# Designing a nanobody against Rof

A lysine on a strand of Rof, a transcriptional antiterminator from Gammaproteobacteria, meets our starting nanobody in two ways: through a salt bridge and through packing against an aromatic ring. The structures and outcomes here are computed, and real binding may differ.

Target: MSSDYTPIACALHDEYEIAVMHLQPLHLCWKEVDGSRGEADVLPVDIEVKNGEEFLVVKLKQADAVKHIRLDRIVSHK

Starting nanobody: QVQLQESGGGSVQPGGSLTLSCAASGYLSSIDIVGWFRQAPGKENEGVAAINIASGGATYADSVKGRFTISRDNAKDTVYLRMNSLKPEDTAIYYCASALFDPSLDPWVPYWGQGTQVTVSS

This is the structural model for those sequences.
């Protein structure tokens, strides 16, 4: 049960799907669970639904691993 | 350097099927994501489907959901786009493209194939 997850607008979800399909890097700013902020150039590689929550799966420039960012925690993209 | 070769294009009737192939011989396992794109006459380039090579997770444009299936065969270093129930509006040049992580390069500059023509006659 997620007590604080809010699904994002369909149009915004479509923007992330388009970025994945276009192999389009994004400049993301997001909120971490601990209240800190992340900001990076990322490659969106998937959208995943897990336990009713939706995540953008990204590769970070300095990392050889993926990061899962819950869609409602993304502050800005571009 | 990653090189991609498309094949499988052709002409079909509405309702027909084609399977496109994108060969990434020797390099597929080092690629993060492969996408299929299309450009119809007079239209902007449109992403059709993409597959995460590590996970196999696939993403599709709304216009092709339920009709197209993207898949990978890592043993053959090949990504496929199976296209069913083709419509005249699917007529386009189809390109495969890849992105890979390389910390020594400007990351995620796409590597493109040459394109293959798909024509669905009305």
């Amino acid at each position: 049960m997620s007590s604080d997850y809010t699904p994002i607008a369909c149009a915004l979800h479509d923007e992330y799907e388009i970025a994945v399909m276009h192999l389009q890097p994004l400049h993301l700013c997001w909120k971490e669970v601990d209240g800190s902020r992340g900001e990076a150039d990322v490659l969106p590689v998937d959208i995943e639904v897990k336990n009713g929550e939706e995540f953008l799966v990204v590769k970070l420039k300095q990392a050889d691993a993926v990061k899962h960012i819950r869609l409602d925690r993304i502050v800005s993209h571009k | 350097q990653v090189q991609l070769q498309e094949s499988g294009g052709g002409s079909v009737q509405p309702g027909g099927s084609l399977t496109l192939s994108c060969a990434a011989s020797g390099y597929l396992s080092s690629i993060d994501i492969v996408g299929w794109f299309r450009q119809a006459p007079g239209k902007e380039n449109e992403g059709v489907a993409a597959i995460n090579i590590a996970s196999g997770g696939a993403t599709y444009a709304d216009s092709v959901k339920g009709r197209f299936t993207i898949s990978r065969d890592n043993a053959k270093d090949t990504v496929y786009l199976r296209m069913n129930s083709l419509k005249p509006e699917d007529t386009a040049i189809y390109y495969c493209a890849s992105a890979l992580f390389d910390p020594s390069l400007d990351p995620w500059v796409p590597y493109w194939g040459q394109g293959t023509q798909v024509t669905v006659s009305s």

Numbering is sequential along each chain. Every replacement is in the nanobody, and each trial is compared with the best design so far.

## Trial 1: isoleucine 33 to glycine

Problem: What happens when this CDR1 side chain is removed?

Solution: Predicted affinity falls sharply. Ile33 packs against Rof's Leu23 and Val45, whereas the glycine variant has no reliable pose. That nonpolar patch probably needs covering.

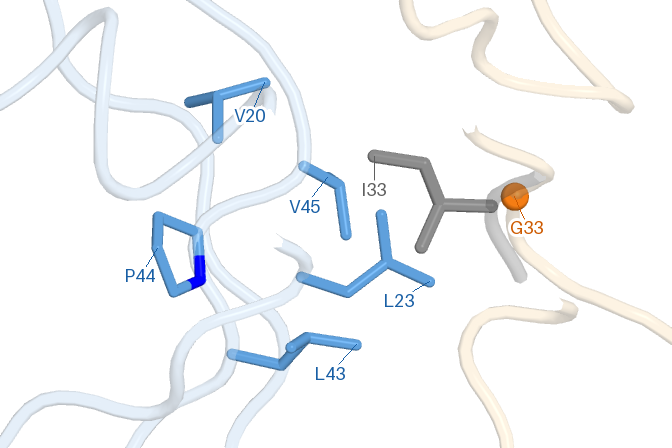
Isoleucine 33 to glycine near Rof's Leu23 and Val45, with the old side chain gray, the replacement orange and target residues blue. Throughout, dashed lines are the polar contacts of just the one model drawn; some don't hold up in repeat predictions, and the text doesn't count them.

## Trial 2: aspartate 32 to asparagine

Problem: Can an amide stand in for this CDR1 acid?

Solution: The variant ranks far worse, and its placement is uncertain. Asp32 forms the salt bridge with Rof's Lys59. Asparagine presumably gives up that attraction without adding compensating packing.

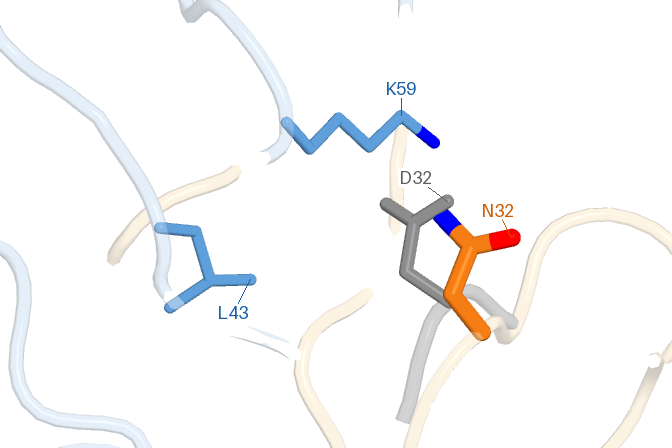
Aspartate 32 to asparagine, with Rof's Leu43 and Lys59.

## Trial 3: serine 55 to aspartate, phenylalanine 101 to tryptophan

Problem: How does an acid in CDR2 combine with a larger ring in CDR3?

Solution: The pair is predicted to diminish binding greatly, and no dependable pose emerges. Ser55 grazes Rof's Asp46, which could repel an acid. Phe101 lies against Rof's Lys59, Lys61 and Ala63, where tryptophan may fit poorly. Either could be responsible.

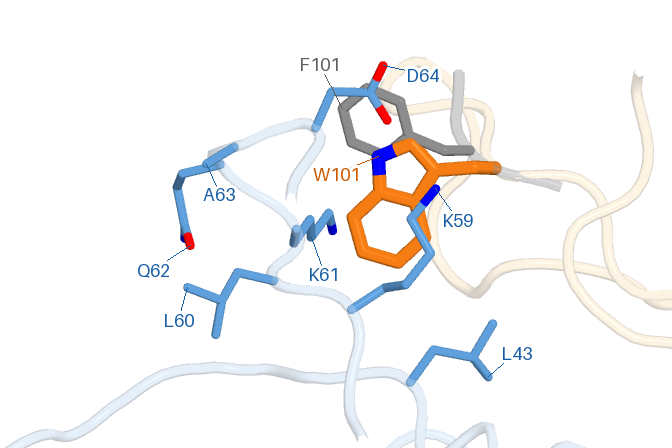
Phenylalanine 101 to tryptophan, with Rof's Lys59, Lys61 and Ala63.

## Trial 4: serine 98 to glutamate, phenylalanine 101 to serine

Problem: What if CDR3 gains a charge and loses a ring?

Solution: It ranks much worse, without a trustworthy pose. Ser98 only brushes Rof's Leu23, an unlikely partner for a charge, and serine at 101 offers little to replace the ring's packing.

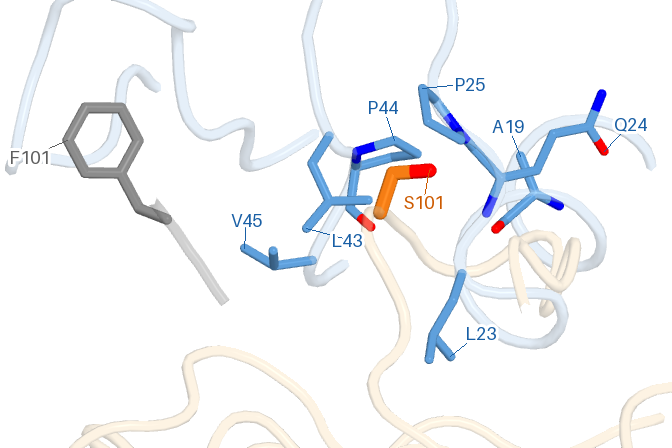
Phenylalanine 101 to serine, overlaid on the earlier pose, with Rof's Leu23, Pro25 and Leu43.

## Trial 5: phenylalanine 101 to tyrosine, tryptophan 108 to asparagine

Problem: How do these two replacements of CDR3 aromatics fare?

Solution: The nanobody is predicted to bind far more weakly and cannot be placed reliably. Tyrosine merely adds a hydroxyl, but asparagine removes a broad ring resting on Rof's Pro25, Val42, Leu43 and Lys61. That loss is the likelier cause, though it is not isolated.

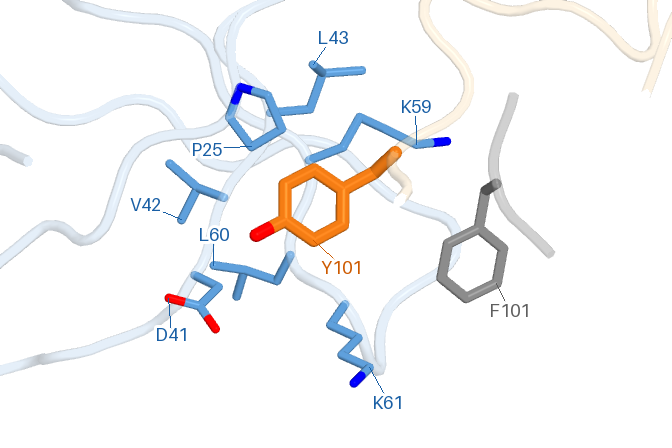
Phenylalanine 101 to tyrosine, overlaid on the earlier pose, with Rof's Leu43, Lys59 and Lys61.

## Trial 6: aspartate 32 to phenylalanine, isoleucine 33 to serine

Problem: Can the nonpolar side chain move one place along CDR1?

Solution: Predicted affinity falls, and the pose is unresolved. Phenylalanine cannot form the salt bridge to Rof's Lys59, and serine is a poor cover for Leu23 and Val45. Both may contribute.

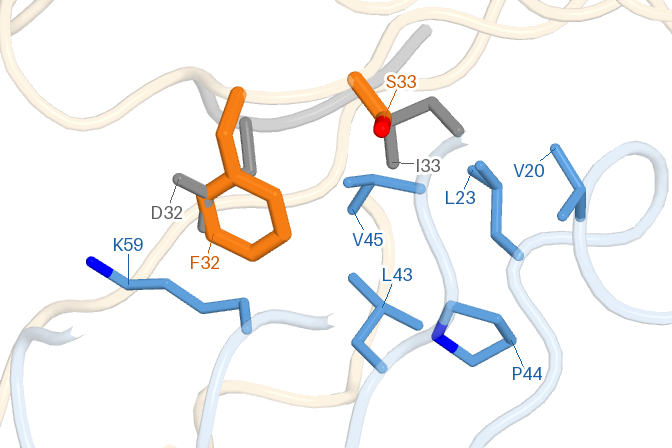
Aspartate 32 to phenylalanine and isoleucine 33 to serine, with Rof's Leu23, Val45 and Lys59.

## Trial 7: isoleucine 33 to asparagine

Problem: Will a polar side chain of similar size serve here?

Solution: This variant ranks worse and has no settled pose. Rof's Leu23 and Val45 offer an amide no side-chain hydrogen bonds, suggesting that nonpolar character matters as well as bulk.

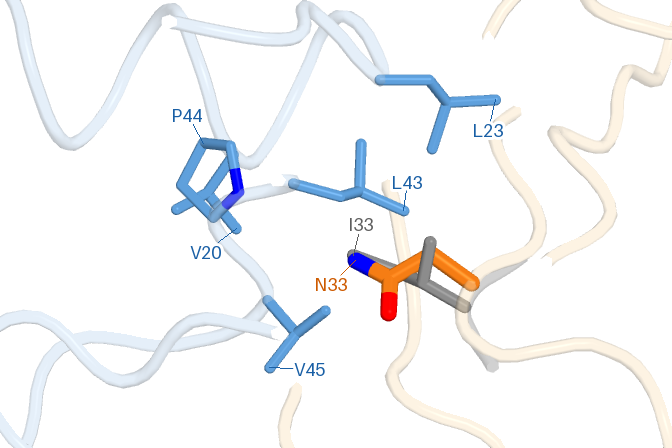
Isoleucine 33 to asparagine, with Rof's Val20, Leu23 and Val45.

## Trial 8: glycine 57 to alanine, tryptophan 108 to tyrosine

Problem: What comes of an added methyl in CDR2 and a smaller ring in CDR3?

Solution: Predicted affinity falls steeply, leaving the pose in doubt. Gly57 hardly reaches Rof's Asp46, but its flexibility may matter. Tyrosine may also cover less of the patch around Rof's Leu43 than tryptophan does.

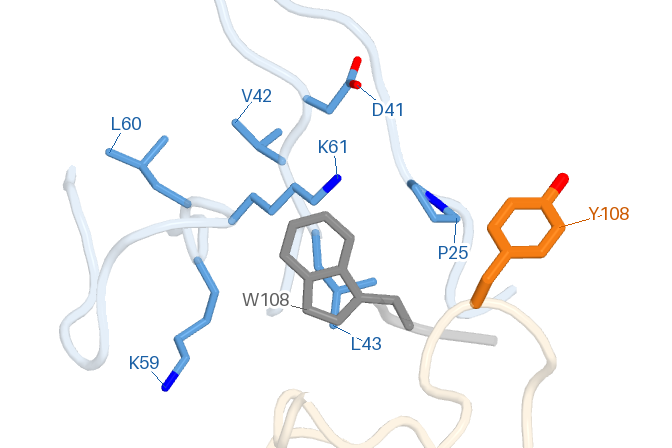
Tryptophan 108 to tyrosine, overlaid on the earlier pose, with Rof's Pro25, Val42 and Leu43.

## Trial 9: aspartate 32 to tyrosine, aspartate 106 to asparagine

Problem: What if CDR1 and CDR3 each lose an acid?

Solution: The design is predicted to bind more tightly, and both replacements are carried forward. Tyr32 trades the salt bridge for packing on Rof's Lys59 and Val66 and a hydrogen bond to Asp64. Where Asp106 had no lasting contact, Asn106 packs against and hydrogen bonds to Rof's Lys61. The nanobody's Asn52 also gains a hydrogen bond to Rof's Asp46. These new contacts plausibly outweigh the lost bridge.

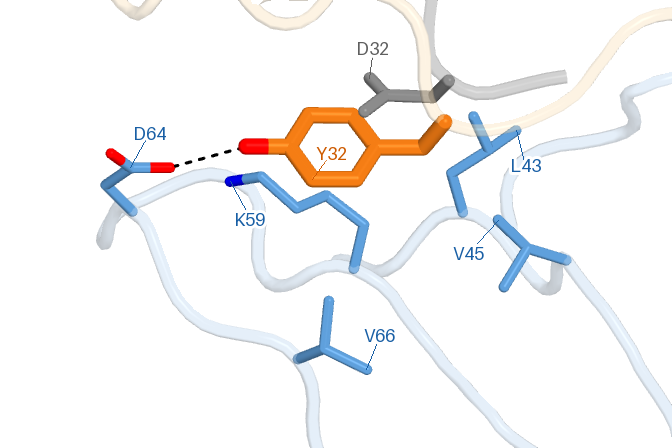
Aspartate 32 to tyrosine, with Rof's Lys59, Asp64 and Val66.

## Trial 10: tyrosine 32 to phenylalanine, alanine 97 to isoleucine

Problem: How does dropping a CDR1 hydroxyl combine with adding bulk in CDR3?

Solution: The result ranks far worse. Phe32 keeps Rof's Lys59 but exchanges Asp64 and Val66 for Leu43 and Val45. Ile97 packs on Rof's Leu23, which alanine only skimmed, and the nanobody's Ala99 joins it. Meanwhile its Ile33, Phe37 and Phe101 each lose a contact, so the added packing may come at its neighbours' expense.

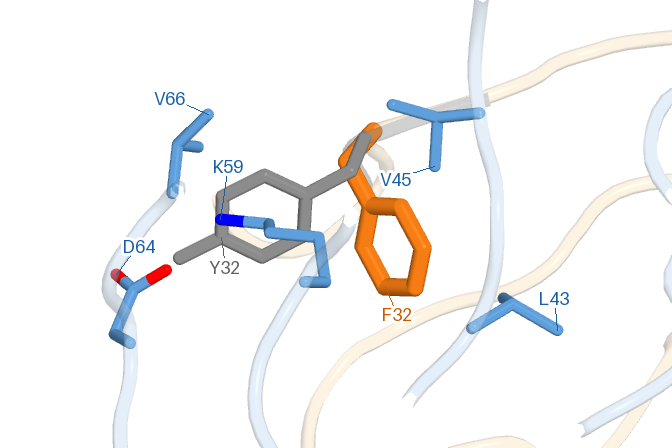
Tyrosine 32 to phenylalanine, with Rof's Leu43, Val45, Lys59 and Asp64.

## Trial 11: asparagine 52 to leucine, asparagine 106 to tyrosine

Problem: Can more hydrophobic groups replace these CDR2 and CDR3 amides?

Solution: They are predicted to diminish binding markedly, and no convincing pose remains. Leucine's side chain cannot copy Asn52's hydrogen bond to Rof's Asp46, and tyrosine may disturb the bond Asn106 makes to Rof's Lys61.

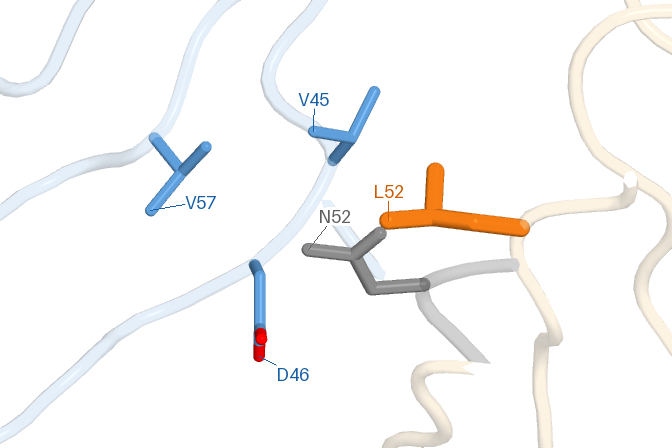
Asparagine 52 to leucine, with Rof's Val45, Asp46 and Val57.

## Trial 12: isoleucine 33 to glycine, phenylalanine 101 to lysine

Problem: What does glycine in CDR1 do alongside a positive charge in CDR3?

Solution: Predicted affinity falls a long way, with no clear pose. Glycine, already costly alone, removes the side chain covering Rof's Val20, Leu23 and Val45. Lysine could add repulsion from Rof's Lys59 and Lys61.

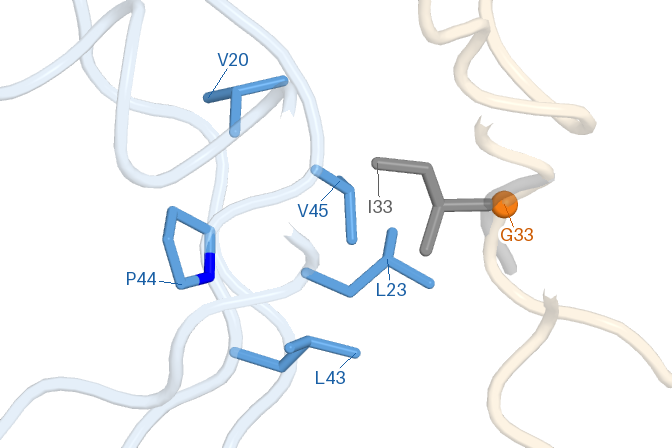
Isoleucine 33 to glycine, overlaid on the earlier pose, with Rof's Val20, Leu23 and Val45.

## Trial 13: glycine 35 to serine, phenylalanine 101 to glutamate

Problem: What about a hydroxyl in CDR1 and a negative charge in CDR3?

Solution: Together they are predicted to boost binding, and both are kept. Gly35 scarcely met Rof's Leu23, while Ser35 packs on it and hydrogen bonds to the Met21 backbone. Glu101 replaces the ring's packing with a salt bridge to Rof's Lys59 and a hydrogen bond to the Gln62 backbone. The nanobody's Ala50 gains contact with Met21, although Tyr32 loses its bond to Asp64. Either replacement could account for the gain.

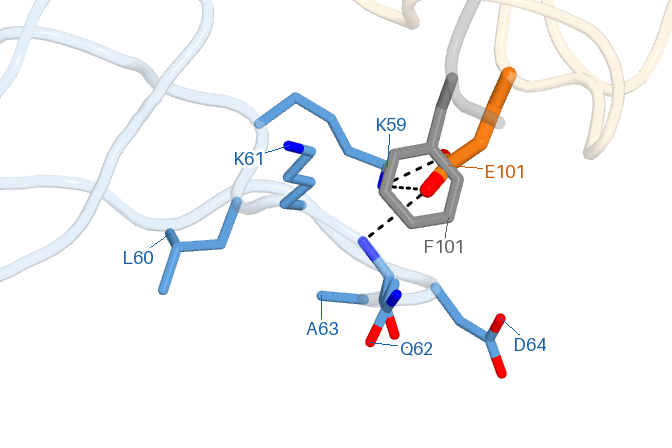
Phenylalanine 101 to glutamate, with Rof's Lys59, Lys61 and Gln62.

## Trial 14: threonine 59 to isoleucine

Problem: Does a more hydrophobic side chain suit this CDR2 position?

Solution: The variant is predicted to bind more weakly. Ile59 retains threonine's contacts with Rof's Glu17 and Met21 and adds Val20 and Ile47. However, the nanobody's Asn52 switches its hydrogen bond from Rof's Asp46 to the Val45 backbone, an exchange that may cost more than the packing repays.

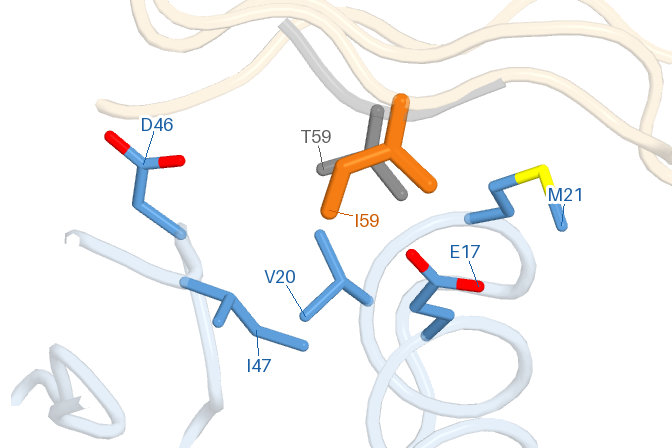
Threonine 59 to isoleucine, with Rof's Glu17, Val20, Met21 and Ile47.

## Trial 15: proline 107 to lysine

Problem: What happens when a flexible, charged residue replaces this CDR3 proline?

Solution: Predicted affinity rises, and the lysine stays. Both residues make only glancing contact with Rof's Lys61, so the contacts do not explain the gain.

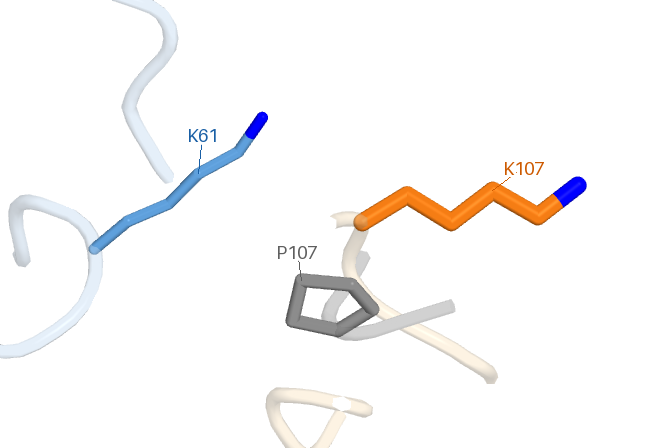
Proline 107 to lysine beside Rof's Lys61, with the old binder overlaid on the new pose.

## Trial 16: lysine 107 to glutamine, tryptophan 108 to asparagine

Problem: How does CDR3 fare with two adjacent amides?

Solution: The design ranks much worse. Gln107 loses lysine's faint contact with Rof's Lys61. Trp108 spanned Rof's Pro25, Val42, Leu43 and Lys59 through Lys61, but Asn108 only grazes Leu43. The missing ring probably matters most.

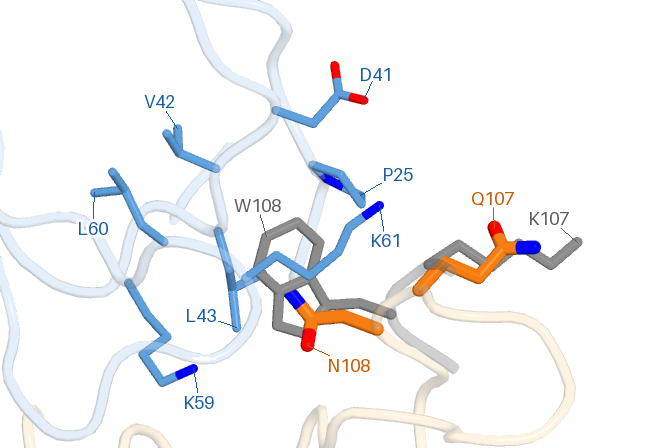
Lysine 107 to glutamine and tryptophan 108 to asparagine, with Rof's Pro25, Leu43 and Lys61.

## The final design

The best design comes from trial 15 and carries Tyr32, Ser35, Glu101, Asn106 and Lys107. It ranks far better than the start, with a confidently predicted interface.

Final nanobody: QVQLQESGGGSVQPGGSLTLSCAASGYLSSIYIVSWFRQAPGKENEGVAAINIASGGATYADSVKGRFTISRDNAKDTVYLRMNSLKPEDTAIYYCASALEDPSLNKWVPYWGQGTQVTVSS

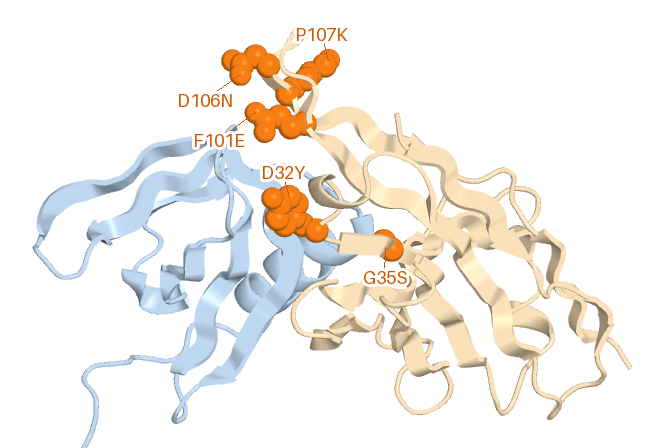
The final complex, with Rof pale blue, the nanobody pale orange and side chains that differ from the start as orange spheres.

## What Rof wants from a binder

The predictions favor nonpolar cover for two patches: the nanobody's Ile33 over Rof's Val20, Leu23 and Val45, and its Trp108 over Pro25, Val42 and Leu43. In the framework, Phe37 and the Gly47 backbone hold Rof's His22.

Around these, they favor well-placed polar groups. The nanobody's Glu101 pairs with Rof's Lys59, while Tyr32 packs on that lysine and, in the final model, bonds to the Asp64 backbone. Its Ser35 bonds to Rof's Met21 backbone, Asn52 and Ser55 to Asp46, and the Asn106 backbone to Lys61. Lysine is preferred to proline at 107 for unclear reasons.

The predictions disfavor small or polar residues at nanobody position 33 and, though tested only in pairs, smaller side chains at 108. They also argue against extra hydrophobic bulk that displaces existing contacts, as it appears to at nanobody positions 59 and 97.